# Fitting a nanobody to acyl carrier protein

The nanobody covers a mostly helical patch of bacterial acyl carrier protein, where methionine and isoleucine side chains lie among polar and acidic ones. Every structure and binding effect described here is a computed prediction, however plausible, and none has been measured.

Target sequence: MMSLEQVFANALGIELATVNDALAYNSIPQWDSVAHMGLIAQLEDAYGMLLDTDDIIDMSSVGKAREILAKYDVVL

Starting nanobody: QVQLVESGGGLVQAGGSLRLSCAASESISSFVAIGWFRQAPGPEREFVATIDGLIDRTYYRNSVKGRFTISRDNAKNTVYLQMNNMKPEDTAVYYCAAGHDVLRMFRGEADYWGQGTQVTVSS

Predicted structure:
Amino acid sequence: MMSLEQVFANALGIELATVNDALAYNSIPQWDSVAHMGLIAQLEDAYGMLLDTDDIIDMSSVGKAREILAKYDVVL
Amino acid sequence: QVQLVESGGGLVQAGGSLRLSCAASESISSFVAIGWFRQAPGPEREFVATIDGLIDRTYYRNSVKGRFTISRDNAKNTVYLQMNNMKPEDTAVYYCAAGHDVLRMFRGEADYWGQGTQVTVSS
């Protein structure tokens, strides 16, 4: 499946090389609150699962996304 | 100025159903996020359901998933909350709310709020 980094790059419209675990919500203008919800939808579509609202709120970085997705048995 | 007016609140027995309506003074398609909050006696207002108009998806508080359905009718500038299998813990003042992003609404922030409509579920 598509790598987590590629999903982020596609959803936020940024270069793959700029995506790492430290990349955070609101740390770049492309990852704002509106873009966040589009990102969530793309993650759900890419990995075939639905995130709980609490997990959507808590997904504050790429690294955190990796931890959250592990809860749903998504193998990255 | 945007006005949101709720209606359809009232008294219902546990297990019953109610449908709330929220009429907007402007086209609801101009909002990115529109949805419902509720406040029981106490300080905390809680998210119930929202529609994200950019990606056309709906989101629900976990405790209402499968029981409540949010929908909209753009031609009537109206958003609905169908509440089925209601429980005493659903008792609250329900508020229609609108804003420009759903994530902020999950955190209790919205640009526009209705006056609220009381919903009471008797056991």

Numbering runs sequentially along each chain, without an antibody numbering scheme. At the start, the binder's Tyr59 (CDR2) and Val102, Leu103 and Phe106 (CDR3) gather around target Met37. Binder Arg57 forms salt bridges with target Glu44 and Asp45, and binder Lys65 with target Asp52.

Each step makes substitutions in the reference, meaning the best nanobody so far.

## Step 1

What follows from Ile55 to Phe, Arg104 to Ile and Arg107 to Ser?

Result: Predicted binding is reduced, so the start remains the reference.

In CDR2, Phe55 rests against target Met37 and Gly38, which isoleucine only grazes. In CDR3, Ile104 brushes target Ser33, while Ser107 gives up light contact with target Tyr25 and Ile57. Binder Arg57 loses target Asp45 and binder Leu103 loses target Ile57, which may outweigh the added packing.

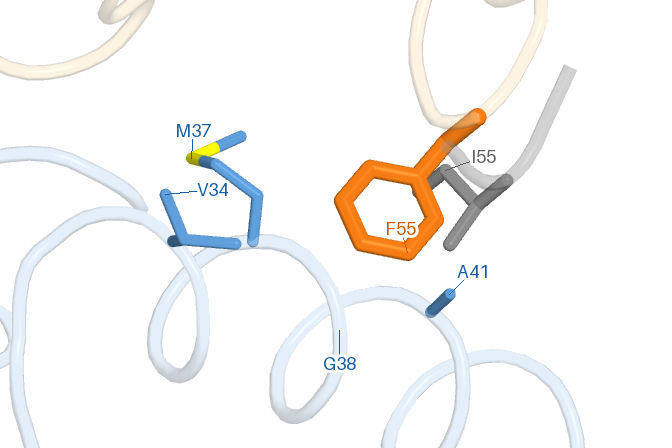
Ile55 to Phe near target Met37, Gly38 and Ala41, with the old side chain gray, the new one orange and target residues blue. These views use one predicted model apiece and draw its polar contacts as dashes; only those that persist from model to model count as bonds in the text.

## Step 2

How do Arg104 to Asn and Phe106 to Leu, both in CDR3, fare?

Result: The variant is predicted to bind more tightly and becomes the reference.

Leu106 covers the same target residues as phenylalanine (Met37, Thr53, Ile56 and Ile57), so this largely nonpolar spot appears not to need a ring. Position 104 has no lasting contact before or after, while binder Arg107 settles against target Ile57. Either substitution could be responsible.

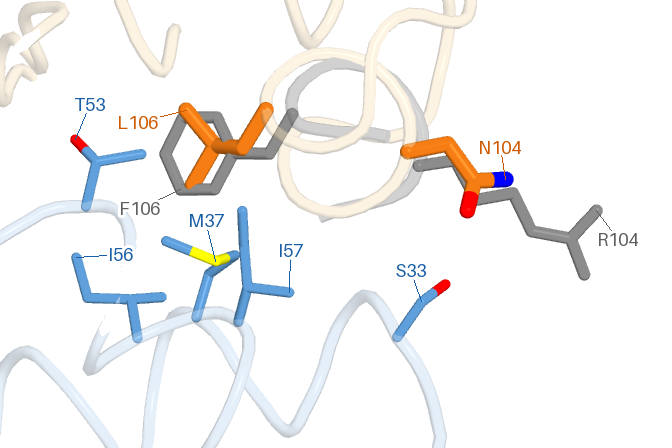
Phe106 to Leu and Arg104 to Asn, with target Ser33, Met37, Thr53, Ile56 and Ile57.

## Step 3

What happens with Ile55 to Tyr, Arg57 to Tyr and Arg107 to Tyr?

Result: The modelled interaction gets much weaker, and the reference stays.

The variant cannot be placed reliably, so its contacts are unknown. In the reference, Ile55 only skims the target and Arg107 leans on target Ile57. Arg57 pairs with target Glu44 and Asp45, so removing its positive charge is one plausible cost.

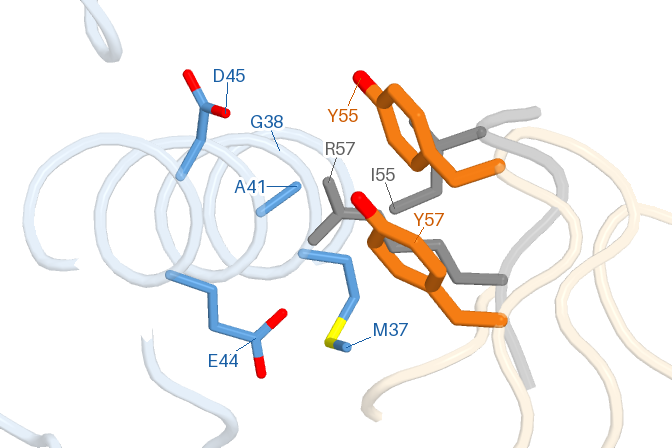
Arg57 to Tyr and Ile55 to Tyr, with target Met37, Ala41, Glu44 and Asp45.

## Step 4

What do Asp101 to Leu and Leu103 to Arg do in CDR3?

Result: Predicted binding is greatly reduced, and neither is kept.

Leu101 touches target Ser33 but cannot make aspartate's hydrogen bond to it. Arg103 retains target Tyr25 and His36 while losing Ser33, Met37 and Ile57. A charged side chain probably suits this partly nonpolar surface poorly, though the missing hydrogen bond may also matter.

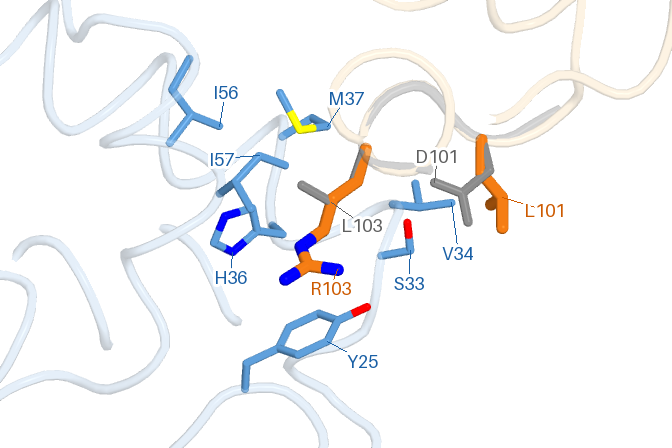
Leu103 to Arg and Asp101 to Leu, with target Tyr25, Ser33, His36, Met37 and Ile57.

## Step 5

What comes of Asp52 to His and Ile55 to Gly in the binder's CDR2?

Result: Predicted binding is essentially unchanged, and the reference stands.

His52 meets target Met37 more fully than aspartate does, Gly55 makes no lasting contact, and the binder shifts. New hydrogen bonds reach target Tyr25, Ser33 and Thr53, but salt bridges to target Glu44 and Asp52 disappear, as does binder Tyr60's backbone hydrogen bond. Gains and losses seem to cancel.

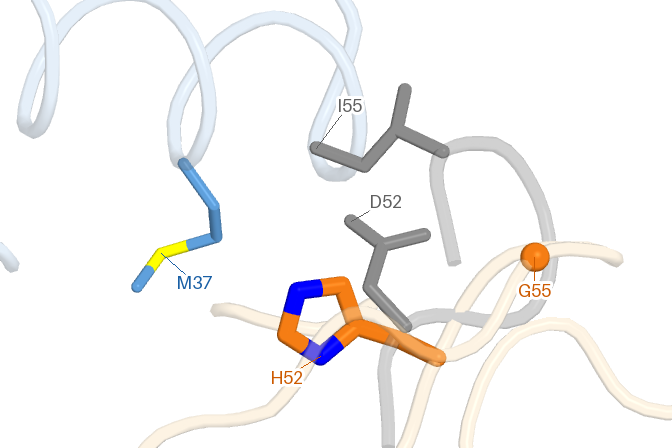
Asp52 to His and Ile55 to Gly beside target Met37, with the old binder laid onto the new pose.

## Step 6

How does the design respond to Tyr59 to Phe and Leu103 to Ser?

Result: It is predicted to bind more weakly, so both are dropped.

Phe59 preserves tyrosine's packing against target Met37 and Ile56. The small, polar Ser103 still reaches target Ser33 and Met37 but no longer Tyr25, His36 or Ile57. That lost coverage is the likelier cause, even though binder Arg107 picks up target Tyr25.

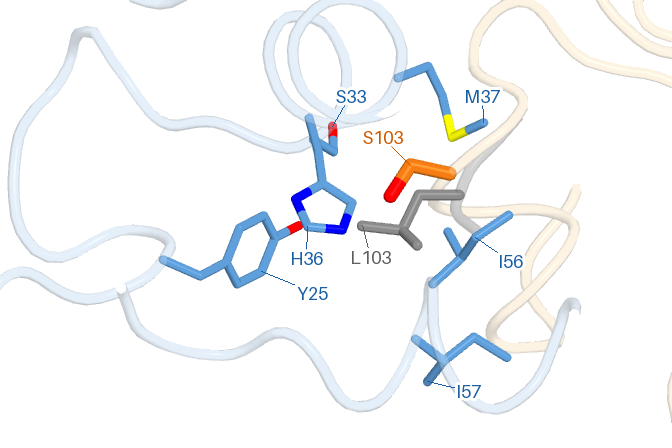
Leu103 to Ser, with target Tyr25, Ser33, His36, Met37 and Ile57.

## Step 7

What is the effect of Asp52 to Ser and Leu103 to Ile in the binder?

Result: Predicted binding falls sharply, and the reference is retained.

No dependable binding arrangement emerges. In the reference, binder Asp52 only grazes target Met37, whereas Leu103 is broadly engaged. Isoleucine is similarly hydrophobic but branches nearer the backbone, so shape may matter here, although the serine could also contribute.

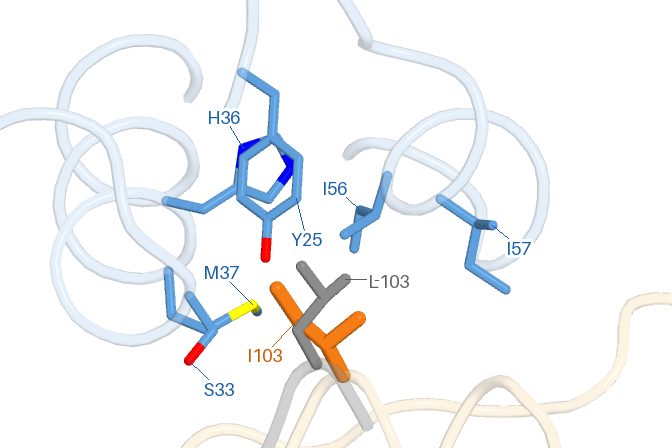
Leu103 to Ile among target Tyr25, Ser33, His36, Met37 and Ile57.

## Step 8

Where do Asp101 to Tyr and Asn104 to Tyr lead?

Result: The modelled interaction gets stronger, and both enter the reference.

Position 101 trades its hydrogen bond to target Ser33 for packing against target Val34. Tyr104 lies against that serine, where asparagine had no stable contact, and binder Asn62 now meets target Asp52. The rings may help by covering more surface, but their separate contributions are unknown.

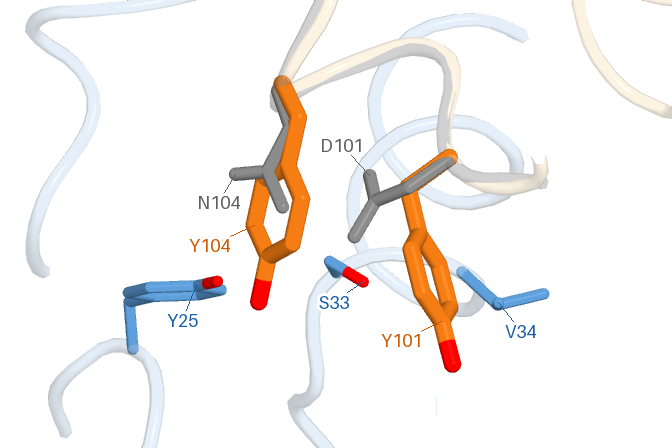
Asp101 to Tyr and Asn104 to Tyr, with target Tyr25, Ser33 and Val34.

## Step 9

What about Tyr101 to Leu together with Val102 to Phe?

Result: This variant is predicted to bind far more weakly and is set aside.

Its position on the target is uncertain. In the reference, Tyr101 sits against target Val34 and Val102 against target Met37. A phenyl ring may be too bulky where several binder side chains already surround the methionine, and losing the tyrosine may add to the cost.

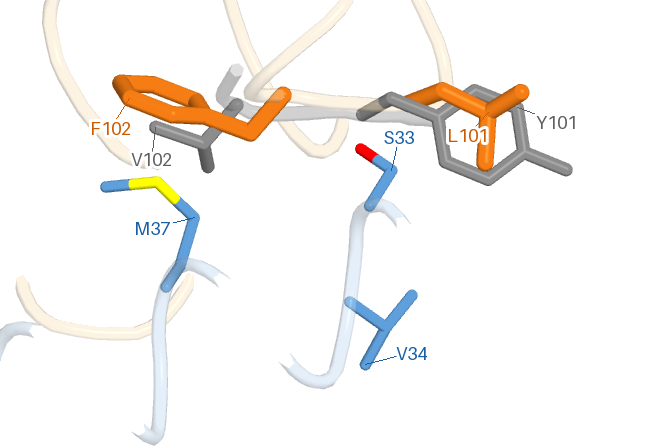
Tyr101 to Leu and Val102 to Phe, with target Ser33, Val34 and Met37.

## Step 10

How do Tyr59 to Asp and Leu106 to Gln affect the design?

Result: Predicted binding is much reduced, and neither carries forward.

The model finds no convincing placement. Both original side chains touch target Met37 and Ile56, and Leu106 also reaches target Thr53 and Ile57. Burying charged or polar groups there would cost them their interactions with water, a likely reason for the decline.

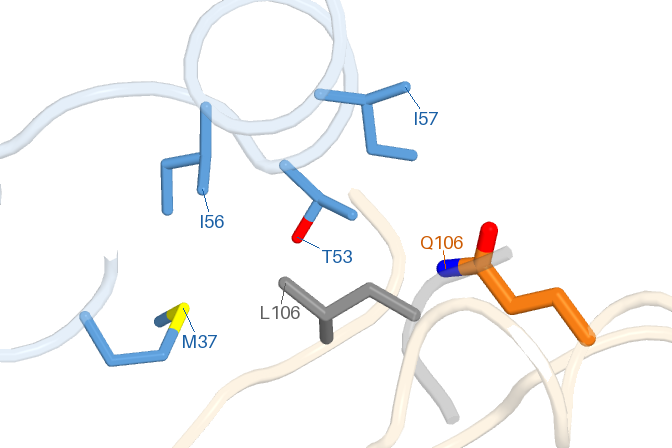
Leu106 to Gln near target Met37, Thr53, Ile56 and Ile57, with the variant laid onto the earlier design's pose.

## Step 11

What happens when the binder takes Asp52 to Gly, Val102 to Leu and Tyr104 to Lys?

Result: The modelled interaction weakens greatly, leaving the reference in place.

There is no trustworthy complex to inspect. The substitutions enlarge the side chain at 102 beside target Met37, remove the ring lying against target Ser33, and add a flexible glycine at a marginal CDR2 contact. Any of these could contribute.

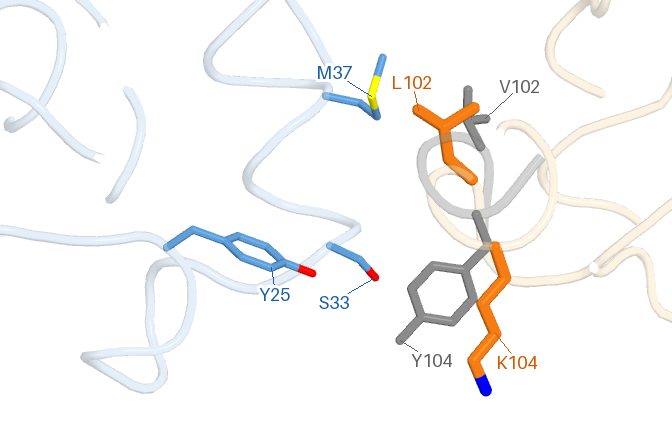
Val102 to Leu and Tyr104 to Lys near target Tyr25, Ser33 and Met37, overlaid on the earlier design's pose.

## Step 12

What follows from Leu103 to Glu, Tyr104 to Arg and Leu106 to Lys?

Result: Far weaker binding is predicted, and all are discarded.

The new contacts cannot be assigned. The old side chains together cover the target from Tyr25 and Ser33 across Met37 to Ile56 and Ile57. Placing charges along this stretch of CDR3 probably disrupts its hydrophobic packing.

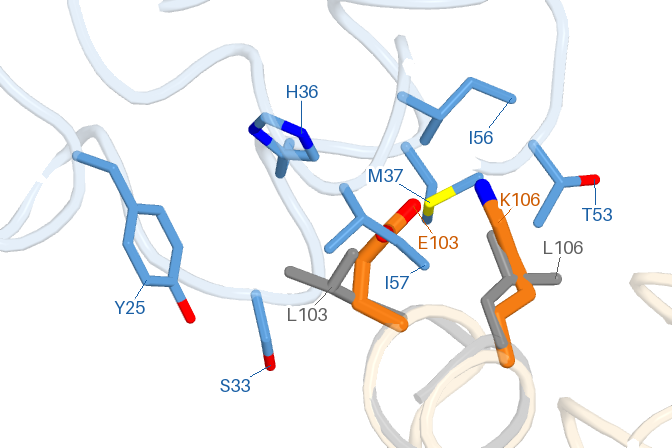
Leu103 to Glu and Leu106 to Lys near target Tyr25, His36, Met37, Ile56 and Ile57, overlaid on the earlier design's pose.

## Step 13

How do Arg57 to Trp, Tyr101 to Met and Leu106 to Asn fare?

Result: Predicted binding drops steeply, so the reference holds.

No reliable pose is found. Tryptophan cannot reproduce arginine's salt bridges to target Glu44 and Asp45, methionine replaces the ring on target Val34, and asparagine brings a polar amide to the spot by target Ile56 and Ile57. The damage may be shared.

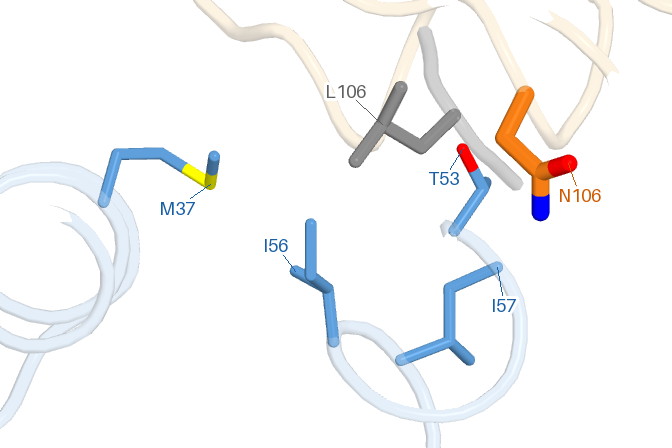
Leu106 to Asn near target Met37, Thr53, Ile56 and Ile57, with the variant superimposed on the earlier design's pose.

## Step 14

What do Leu54 to Ile and Tyr101 to Met bring?

Result: The variant is predicted to bind much more weakly and is not kept.

Met101 rests on target Val34, as tyrosine does, while position 54 in CDR2 loses only a faint touch on that valine. These small contact changes do not explain so large a decline.

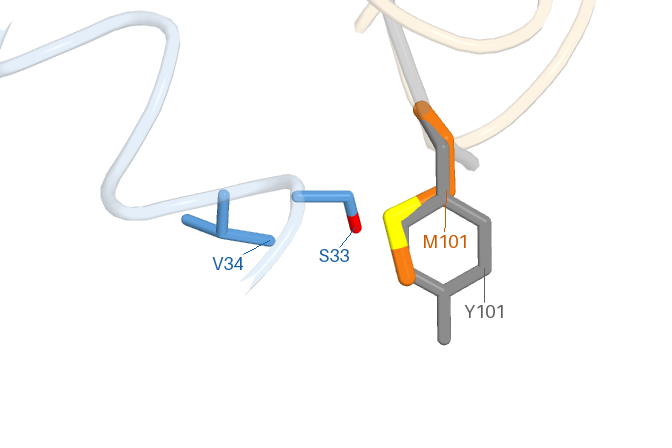
Tyr101 to Met beside target Ser33 and Val34.

## Step 15

What comes of Gly53 to Leu, Tyr101 to Asp and Arg107 to Lys in the binder?

Result: Predicted binding is improved, and this becomes the reference.

Asp101 gives up target Val34 and restores the hydrogen bond to target Ser33, now with binder Tyr104 present. Lys107 keeps arginine's contact with target Ile57, and Leu53 in CDR2, like glycine, has no persistent target contact. Binder Arg57 loses target Ala41 and Asp45. The contacts offer no clear reason for the gain.

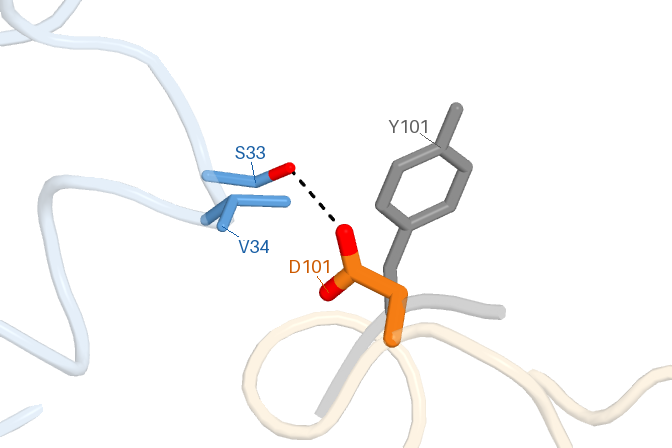
Tyr101 to Asp beside target Ser33 and Val34.

## Step 16

How does the design respond to Arg57 to Lys and Leu103 to Lys?

Result: The modelled interaction gets far weaker, and both are rejected.

Lys57 keeps the salt bridge to target Glu44 but lacks the packing on target Leu50 and the hydrogen bond to target Leu51's backbone that arginine makes in the reference. Lys103 touches the same target residues as leucine, yet puts a charge near target Met37. Keeping a contact need not mean keeping suitable chemistry.

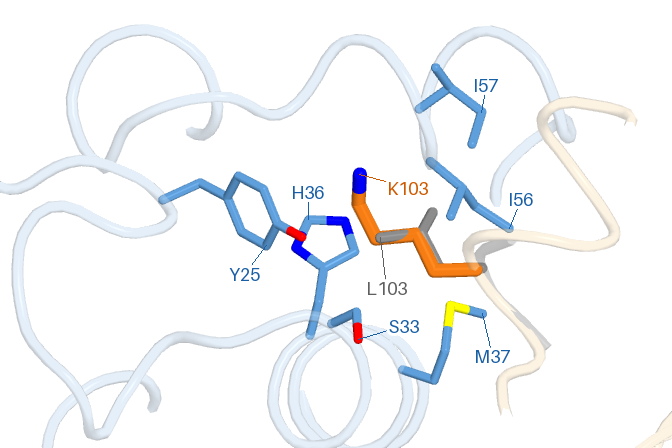
Leu103 to Lys, with target Tyr25, Ser33, His36 and Met37.

## Step 17

What is the effect of Leu106 to Tyr and Lys107 to Ser?

Result: Predicted binding is greatly reduced, and the reference stays.

The variant has no well-defined placement. Phenylalanine fits at 106 in the starting design, so tyrosine's hydroxyl may be more troublesome than its ring near target Met37 and Ile56. Ser107 may also be too short to reach target Ile57.

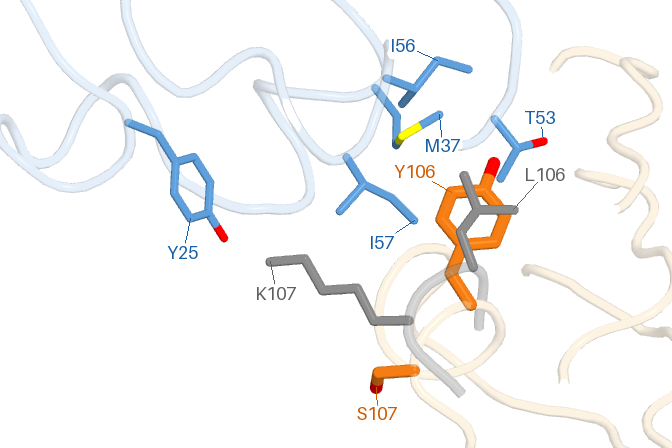
Leu106 to Tyr and Lys107 to Ser near target Tyr25, Met37, Thr53, Ile56 and Ile57, overlaid on the earlier design's pose.

## What this target wants from a binder

The best design comes from step 15 and is predicted to bind far more tightly than the start. Its net substitutions are Gly53 to Leu, Arg104 to Tyr, Phe106 to Leu and Arg107 to Lys.

Final nanobody: QVQLVESGGGLVQAGGSLRLSCAASESISSFVAIGWFRQAPGPEREFVATIDLLIDRTYYRNSVKGRFTISRDNAKNTVYLQMNNMKPEDTAVYYCAAGHDVLYMLKGEADYWGQGTQVTVSS

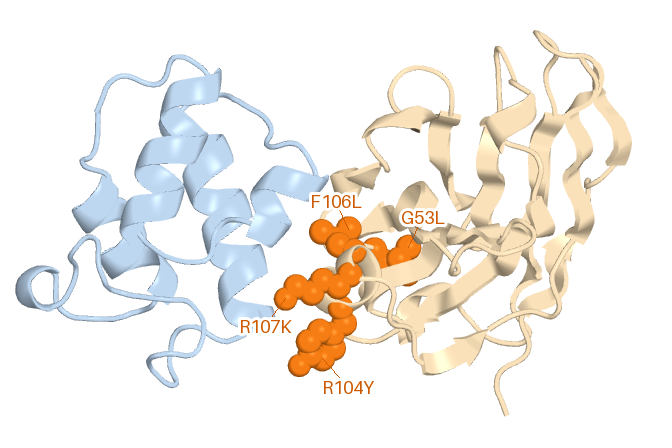
The whole final complex, with the target pale blue, the binder pale orange and side chains that differ from the start as orange spheres.

The predictions favor a hydrophobic cluster around target Met37, made of binder Tyr59, Val102, Leu103 and Leu106. Leu103 extends it to target Tyr25 and His36, and Leu106 to target Thr53, Ile56 and Ile57. Alongside, they favor a tyrosine at binder 104 against target Ser33 and a long lysine or arginine at 107 against target Ile57. At binder 101, both a hydrogen-bonding aspartate and a packing tyrosine appear in improved designs.

Polar contacts complete the modelled interface. Binder Arg57 pairs with target Glu44 and bonds to the backbone of target Leu51. From the framework, Lys65 pairs with target Asp52, while Phe47 and the backbone of Tyr60 engage target Thr53.

Every step combines substitutions, so lessons about single positions remain inferences. With that limit, the predictions favor keeping the binder's Arg57 and Leu103, and avoiding side chains larger than valine at 102, leucine or methionine at 101, serine at 107, and polar or charged groups at 103 and 106.